The target is a blue (type 1) copper domain-containing protein from Chloroflexota.

Target sequence: MNTHKFFGGIALAAALALSACGGGGGNEGGTTGGTTGGTTGGAASGAAAGGAAITVNADPTGQLKFAETTLTGAANQALSVTFNNPAALAHNWVLVQPGQDQAVAEAAMAKGGDPTGISGVIAGGKPITSSNETVQVPATPAGTYPYICTVPGHYQAGMKGTMTIQ

Starting binder: DSSSDDEYEKEFKELAEAFEIYIDNFKNGGDAKKMEKAAKKFSKLLKKLVKNEKWKKKFIAFSKKNDAKLFS

Here is the predicted structure of the unmutated complex.
Amino acid sequence: MNTHKFFGGIALAAALALSACGGGGGNEGGTTGGTTGGTTGGAASGAAAGGAAITVNADPTGQLKFAETTLTGAANQALSVTFNNPAALAHNWVLVQPGQDQAVAEAAMAKGGDPTGISGVIAGGKPITSSNETVQVPATPAGTYPYICTVPGHYQAGMKGTMTIQ
Amino acid sequence: DSSSDDEYEKEFKELAEAFEIYIDNFKNGGDAKKMEKAAKKFSKLLKKLVKNEKWKKKFIAFSKKNDAKLFS
Repeated sequence: MNTHKFFGGIALAAALALSACGGGGGNEGGTTGGTTGGTTGGAASGAAAGGAAITVNADPTGQLKFAETTLTGAANQALSVTFNNPAALAHNWVLVQPGQDQAVAEAAMAKGGDPTGISGVIAGGKPITSSNETVQVPATPAGTYPYICTVPGHYQAGMKGTMTIQ
Repeated sequence: DSSSDDEYEKEFKELAEAFEIYIDNFKNGGDAKKMEKAAKKFSKLLKKLVKNEKWKKKFIAFSKKNDAKLFS
């Protein structure tokens, strides 16, 4: 884990909320309850407390697409997105900064479709088959954000959608 | 179909070849520059191919058979 604490504790959130202690390689002092200091930026503090459960599905008929073309999530709070992939084809769900979908898809190809660590990725996991994964989306400002599959070729084939955060 | 269909068929064969080079260098610890060059060629050809519905469907069939090579 990178000990280089991301500014991602969000300057606006004042990094640490109420009185719960941040921990681990990111925020030290393990988080139980995740609400210390109210606005404390513990890794999971916003996600567990404020996130609506959101579901997104890969196409169940084996097309290279998401079943949903649009999603909605609440602004400035962490979200929990469960991506379901019933198919044997590998897929993932990767939320990216506006205008970065093509660049992220291309950069991920050099990593076999793994989106982790790529500039422009807000959240997303490695590709999965016949399974599901839950993606923790950090508190994100209101806006319209692309989401894509980063398995090589799937984005180019049209596997993308739009998340409205508002 | 048309003479553009013959071009698409040629490019699809090039796409499949580029994918095999990409996979070989990614999975088997090959040359990173060869892998990246093949990935770029694959992406470029695919962007053109998916503008045609017939060839997009052929790519979907290709993907169903070949993506497992990345993740198996």

Nothing here was measured: every structure and every effect on binding is a computed prediction.

The first round put valine in place of Leu70 and methionine in place of Phe71, both in the binder's third helix. The modelled interface deteriorated sharply. Val70 still met the target's Pro152, but Met71 left Val151 for Ile128 and Thr129. A flexible chain may fill this site less well than a ring, though either mutation could have been responsible.

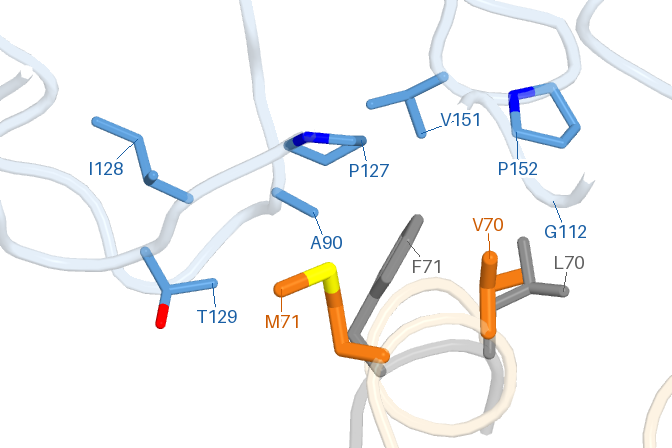
Val70 and Met71 near the target's Pro127, Val151 and Pro152, with old side chains gray, new ones orange and target residues blue. Only one of the repeated predictions is pictured each time, with dashes for its possible hydrogen bonds; the description keeps to bonds found in a majority of the models.

Next came glycine in place of Ala39 and leucine in place of Ser43, in the second helix. The modelled interface improved, and this design became the incumbent. Gly39 all but lost contact with the target's Met109, while Leu43 traded serine's hydrogen bond to Gln156 for packing against both residues. Covering the greasy methionine with leucine plausibly helped, although neither mutation was tested alone.

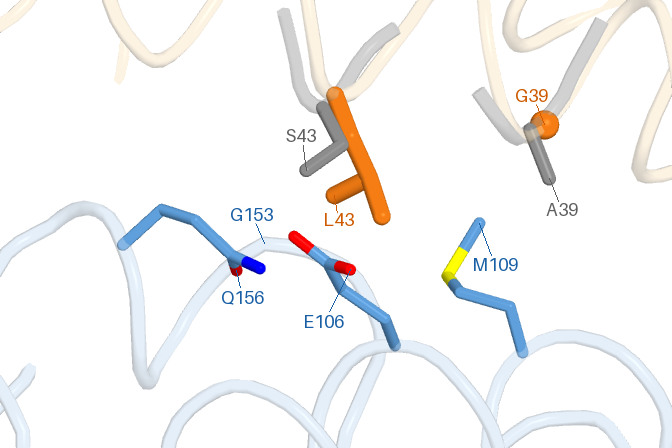
Gly39 and Leu43 with the target's Met109 and Gln156.

Glutamine in place of Tyr22, in the first helix, with serine in place of Leu70, brought a severe deterioration in the modelled interface. No reliable pose emerged. Both original residues had rested on the target's Pro152, and Tyr22 had also packed on Met109 and hydrogen-bonded to its backbone. Smaller, polar replacements probably removed too much hydrophobic surface.

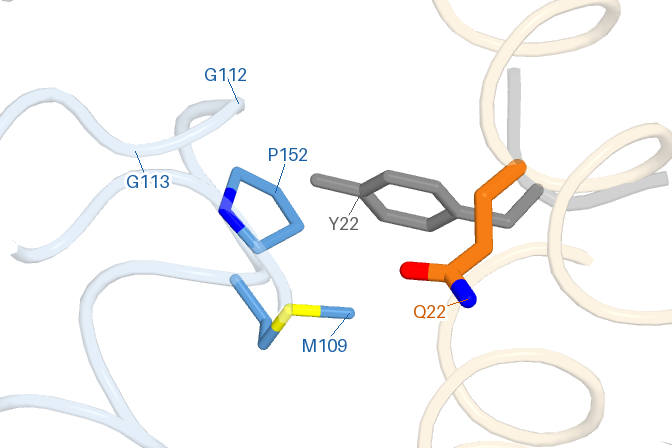
Gln22, laid onto the earlier pose, near the target's Met109 and Pro152.

With histidine in place of Leu43 and phenylalanine in place of Lys56, in the third helix, the modelled interface deteriorated badly. Again the binder could not be placed with confidence. Histidine may suit the target's Met109 less well than leucine, and phenylalanine's side chain cannot make lysine's hydrogen bond to the backbone of Ala157, but the causes could not be separated.

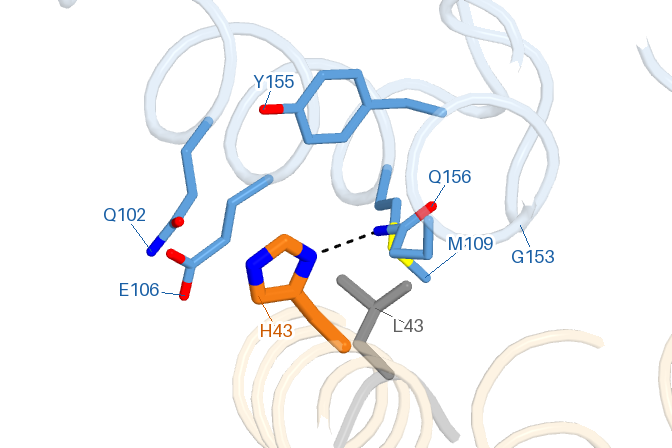
His43 near the target's Glu106, Met109 and Gln156.

Round five introduced histidine in place of Lys47, in the second helix, and aspartate in place of Ser63, in the third. The modelled interface improved, and both mutations joined the incumbent. His47 made no lasting contact, giving up a salt bridge to the target's Glu106, which was apparently dispensable. Asp63 kept the hydrogen bond to His154 and added packing against it and Leu64. A carboxylate is a good acceptor for a histidine's hydrogen, which may explain the gain.

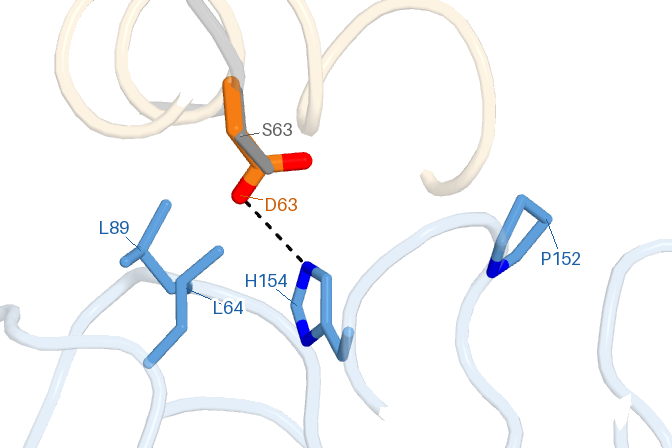
Asp63 with the target's Leu64 and His154, the old binder laid onto the new pose.

Serine in place of Ile60 and tyrosine in place of Asp63, both in the third helix, made the modelled interface deteriorate steeply. Ser60 scarcely reached the target's Leu64, which isoleucine had covered. Tyr63 hydrogen-bonded to the backbone of Pro152 instead of to His154, and the binder's Phe59 and Asp67 lost packing on Gly153 and Ala90, respectively. The bulky ring may have displaced the helix just as its hydrophobic grip weakened.

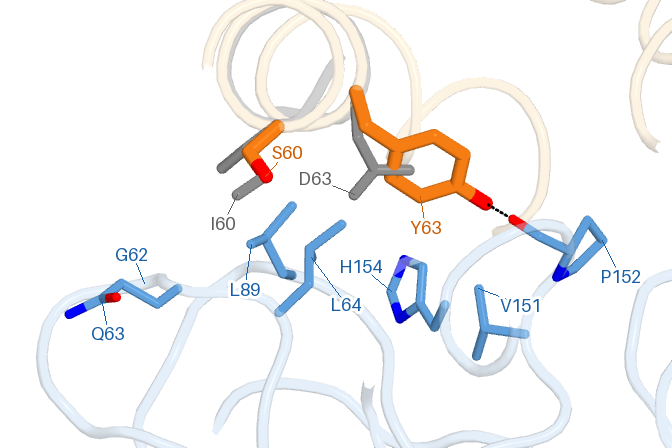
Ser60 and Tyr63 with the target's Leu64, Pro152 and His154.

The seventh round placed tyrosine in place of Phe42, in the second helix, and tryptophan in place of Ser72, at the binder's tail. A large deterioration of the modelled interface followed. Neither residue at position 72 engaged the target. Tyr42 kept Met109 and Pro152 but lost the target's Gly153, as did the binder's Phe59, suggesting little room for an added hydroxyl.

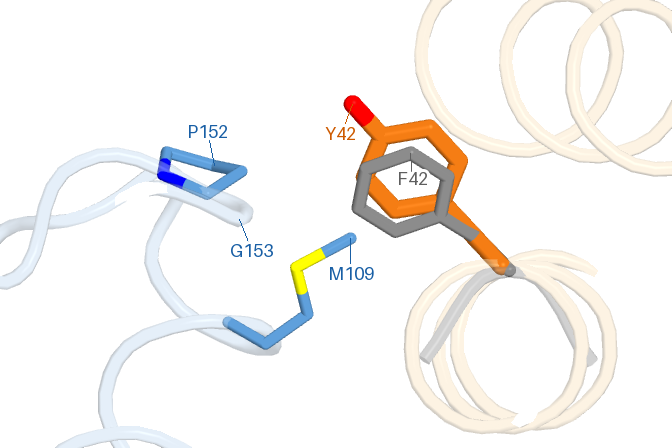
Tyr42 with the target's Met109, Pro152 and Gly153.

When the first helix received isoleucine in place of Tyr22 and serine in place of Phe26, the modelled interface deteriorated drastically. The prediction settled on no trustworthy pose. Gone were the ring and hydroxyl that had engaged the target's Met109, and the ring that had lain on Lys111 and Gly112. These aromatics probably anchor the helix, though their separate contributions remained unknown.

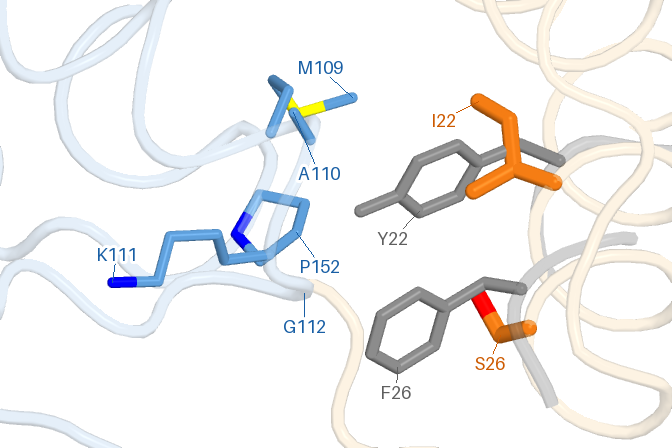
Ile22 and Ser26, laid onto the earlier pose, near the target's Met109, Lys111 and Gly112.

Glutamine in place of Asp67 and tyrosine in place of Phe71, both in the third helix, improved the modelled interface and were carried forward. Gln67 retained packing on the target's Leu89 and Ala90 and the hydrogen bond to Ala90's backbone, while adding one to His154. Tyr71 preserved the ring's contacts with Ala90, Pro127 and Val151 and gained a hydrogen bond to Gly112's backbone. Adding polar links while keeping these residues' packing seems to have outweighed the binder's Asp63 slipping off Leu64.

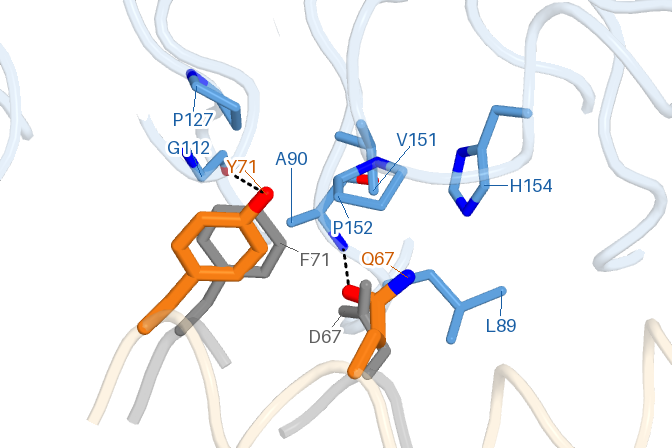
Gln67 and Tyr71 with the target's Ala90, Gly112, Val151 and His154.

Round ten tried tyrosine in place of Phe26 and tyrosine in place of Trp55, in the third helix. The modelled interface was essentially unchanged, so the incumbent stayed. Tyr26 still lay on the target's Lys111 and Gly112 and added a hydrogen bond to Lys111's backbone, while position 55 remained out of contact. Such a bond may merely replace one made with water.

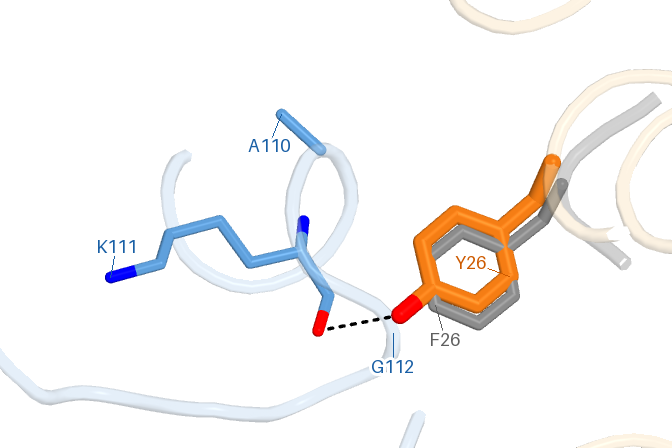
Tyr26 with the target's Lys111 and Gly112.

Histidine in place of Tyr22 came with leucine in place of Lys64, in the third helix, and the modelled interface deteriorated. His22 kept the backbone hydrogen bond and packing at the target's Met109 but lost Pro152. Leu64 added Ala88 to its contact with Leu89. Amid other rearrangements, the binder's Gln67 lost its hydrogen bond to His154. The smaller ring may have been only a partial substitute for tyrosine.

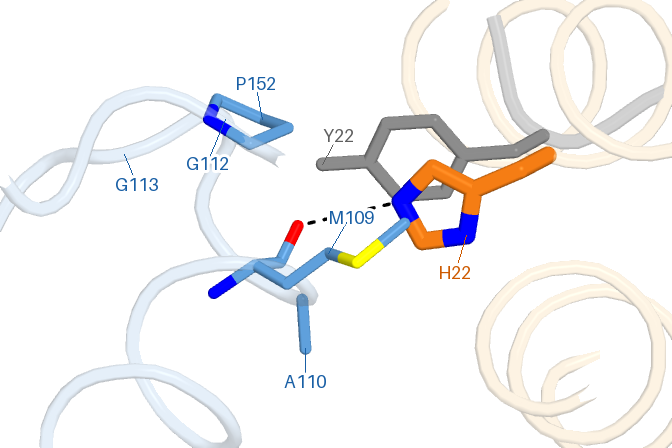
His22 near the target's Met109 and Pro152.

Pairing tyrosine in place of Phe26 with leucine in place of Lys56 left the modelled interface much as it was, and neither was kept. Tyr26 behaved as before. Leu56 packed on the target's Ala157 instead of hydrogen-bonding to its backbone, so losing that bond alone seems unlikely to explain round four.

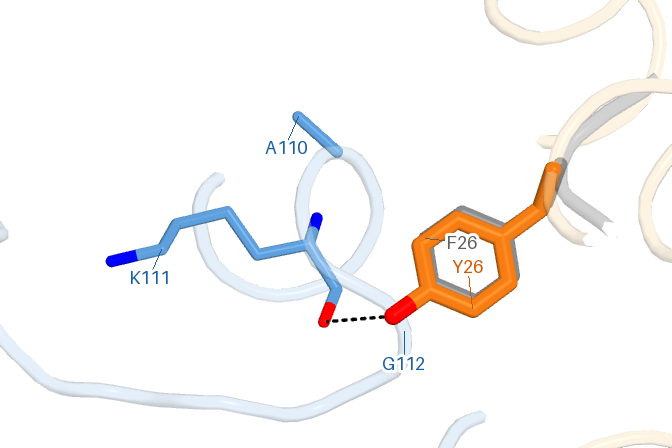
Tyr26 beside the target's Ala110, Lys111 and Gly112.

Alanine in place of Asp6, early in the first helix, again with tyrosine in place of Phe26, made no appreciable difference to the modelled interface. Position 6 had no stable target contact either way, and Tyr26 repeated its hydrogen bond to the target's Lys111. The incumbent stood.

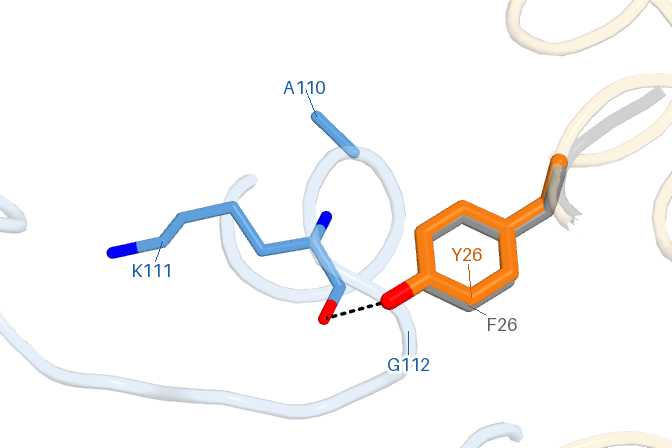
Tyr26 and the target's Ala110 to Gly112.

The modelled interface also held steady with tyrosine in place of Phe26 and serine in place of Gly39, and the incumbent remained. Tyr26 made its usual contacts, and Ser39 restored packing on the target's Met109. Glycine therefore seemed inessential, which pointed toward Leu43 as the likelier source of the gain in round two.

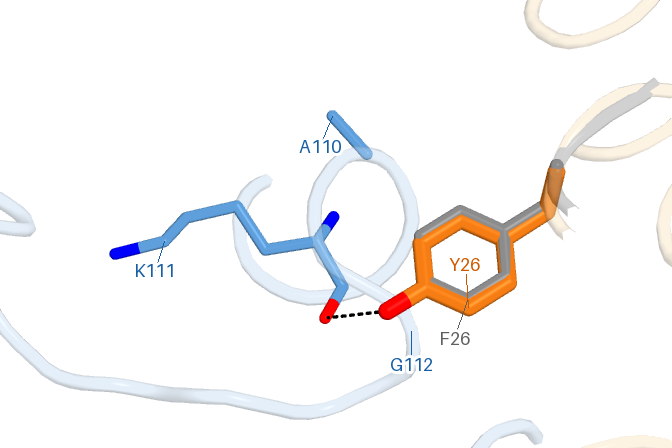
Tyr26 alongside the target's Lys111 and Gly112.

Round fifteen combined tyrosine in place of Phe19, in the first helix, with valine in place of Tyr71. The modelled interface deteriorated greatly. Tyr19, like phenylalanine, only grazed the target's Pro152, whereas Val71 lost both the packing on Ala90, Pro127 and Val151 and the hydrogen bond to Gly112. Valine was probably too short, and as in round one, the site seemed to prefer a ring.

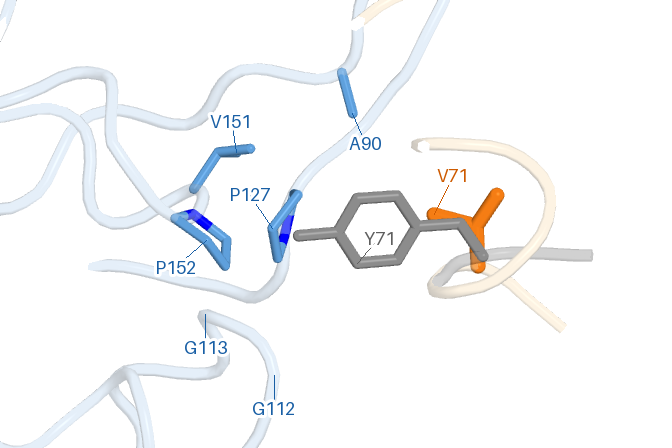
Val71 near the target's Ala90, Gly112, Pro127 and Val151.

Leucine in place of Phe19 and phenylalanine in place of Leu43 also caused a major deterioration in the modelled interface. Leu19 drew away from the target, while Phe43 met the same target residues as leucine had: Glu106, Met109 and Gln156. Elsewhere, the binder's Tyr22 gained a hydrogen bond to Gly112 and its Asp63 lost packing on His154. These shifts did not readily explain so large a decline.

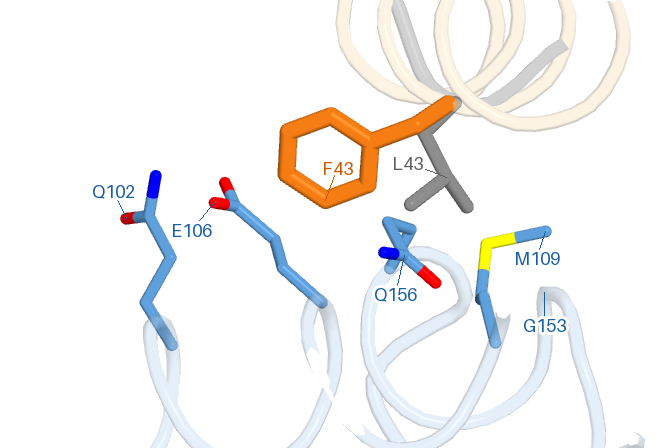
Phe43 with the target's Glu106, Met109 and Gln156.

With tryptophan in place of Phe19 and phenylalanine in place of Leu70, the modelled interface deteriorated heavily. Trp19 now packed on the target's Pro152, but Phe70 lost it. The binder's Phe42 also came away from Met109 and Gly153, and its Leu43 from Glu106. Larger rings may have crowded the space around the proline.

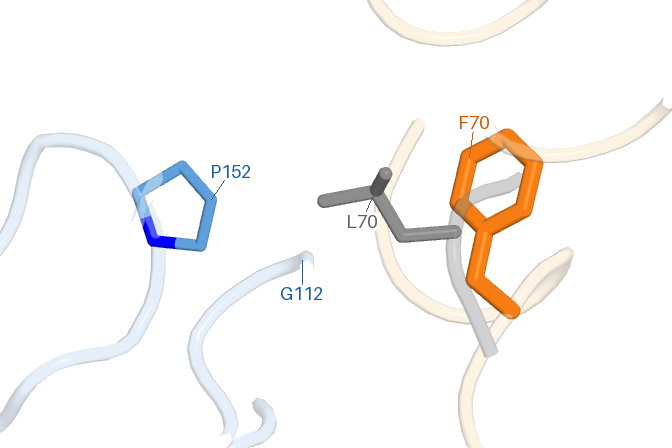
Phe70 near the target's Gly112 and Pro152.

The best design overall was the one from round nine, carrying Gly39, Leu43, His47, Asp63, Gln67 and Tyr71. Its modelled interface was confidently predicted and greatly improved over the start.

Final binder: DSSSDDEYEKEFKELAEAFEIYIDNFKNGGDAKKMEKAGKKFLKLLHKLVKNEKWKKKFIAFDKKNQAKLYS

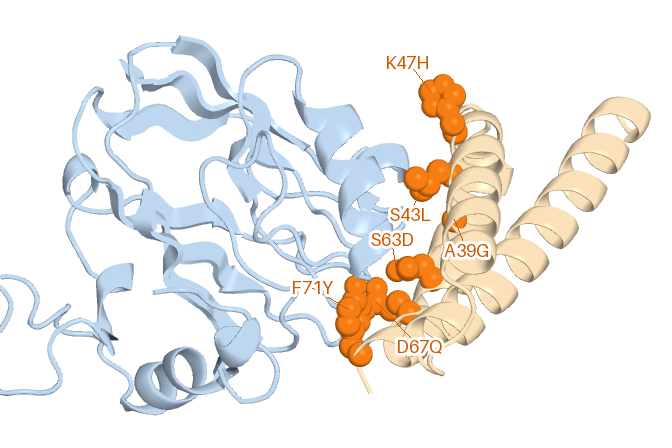
The final complex, with the target pale blue, the binder pale orange and side chains that differ from the start as orange spheres.

The predictions favor a closely fitted hydrophobic surface over the target's Met109, Pro152 and Gly153, supplied by the binder's Tyr22, Phe42, Leu43 and Leu70. They also favor phenylalanine or tyrosine at binder position 26 against Lys111 and Gly112, hydrophobic Phe59 and Ile60 against Leu64, and tyrosine at 71 to cover Ala90, Pro127 and Val151 while hydrogen-bonding to Gly112. The target's His154 appears to want polar partners, here Asp63 and Gln67. Binder positions 6, 39, 55 and 56 tolerated some change. Since mutations came in pairs, the cautions are inferences: avoid giving up the aromatic rings at 22, 26 and 71, shrinking Ile60 or Leu70, adding a hydroxyl to Phe42, or introducing rings at 43, 63 and 70.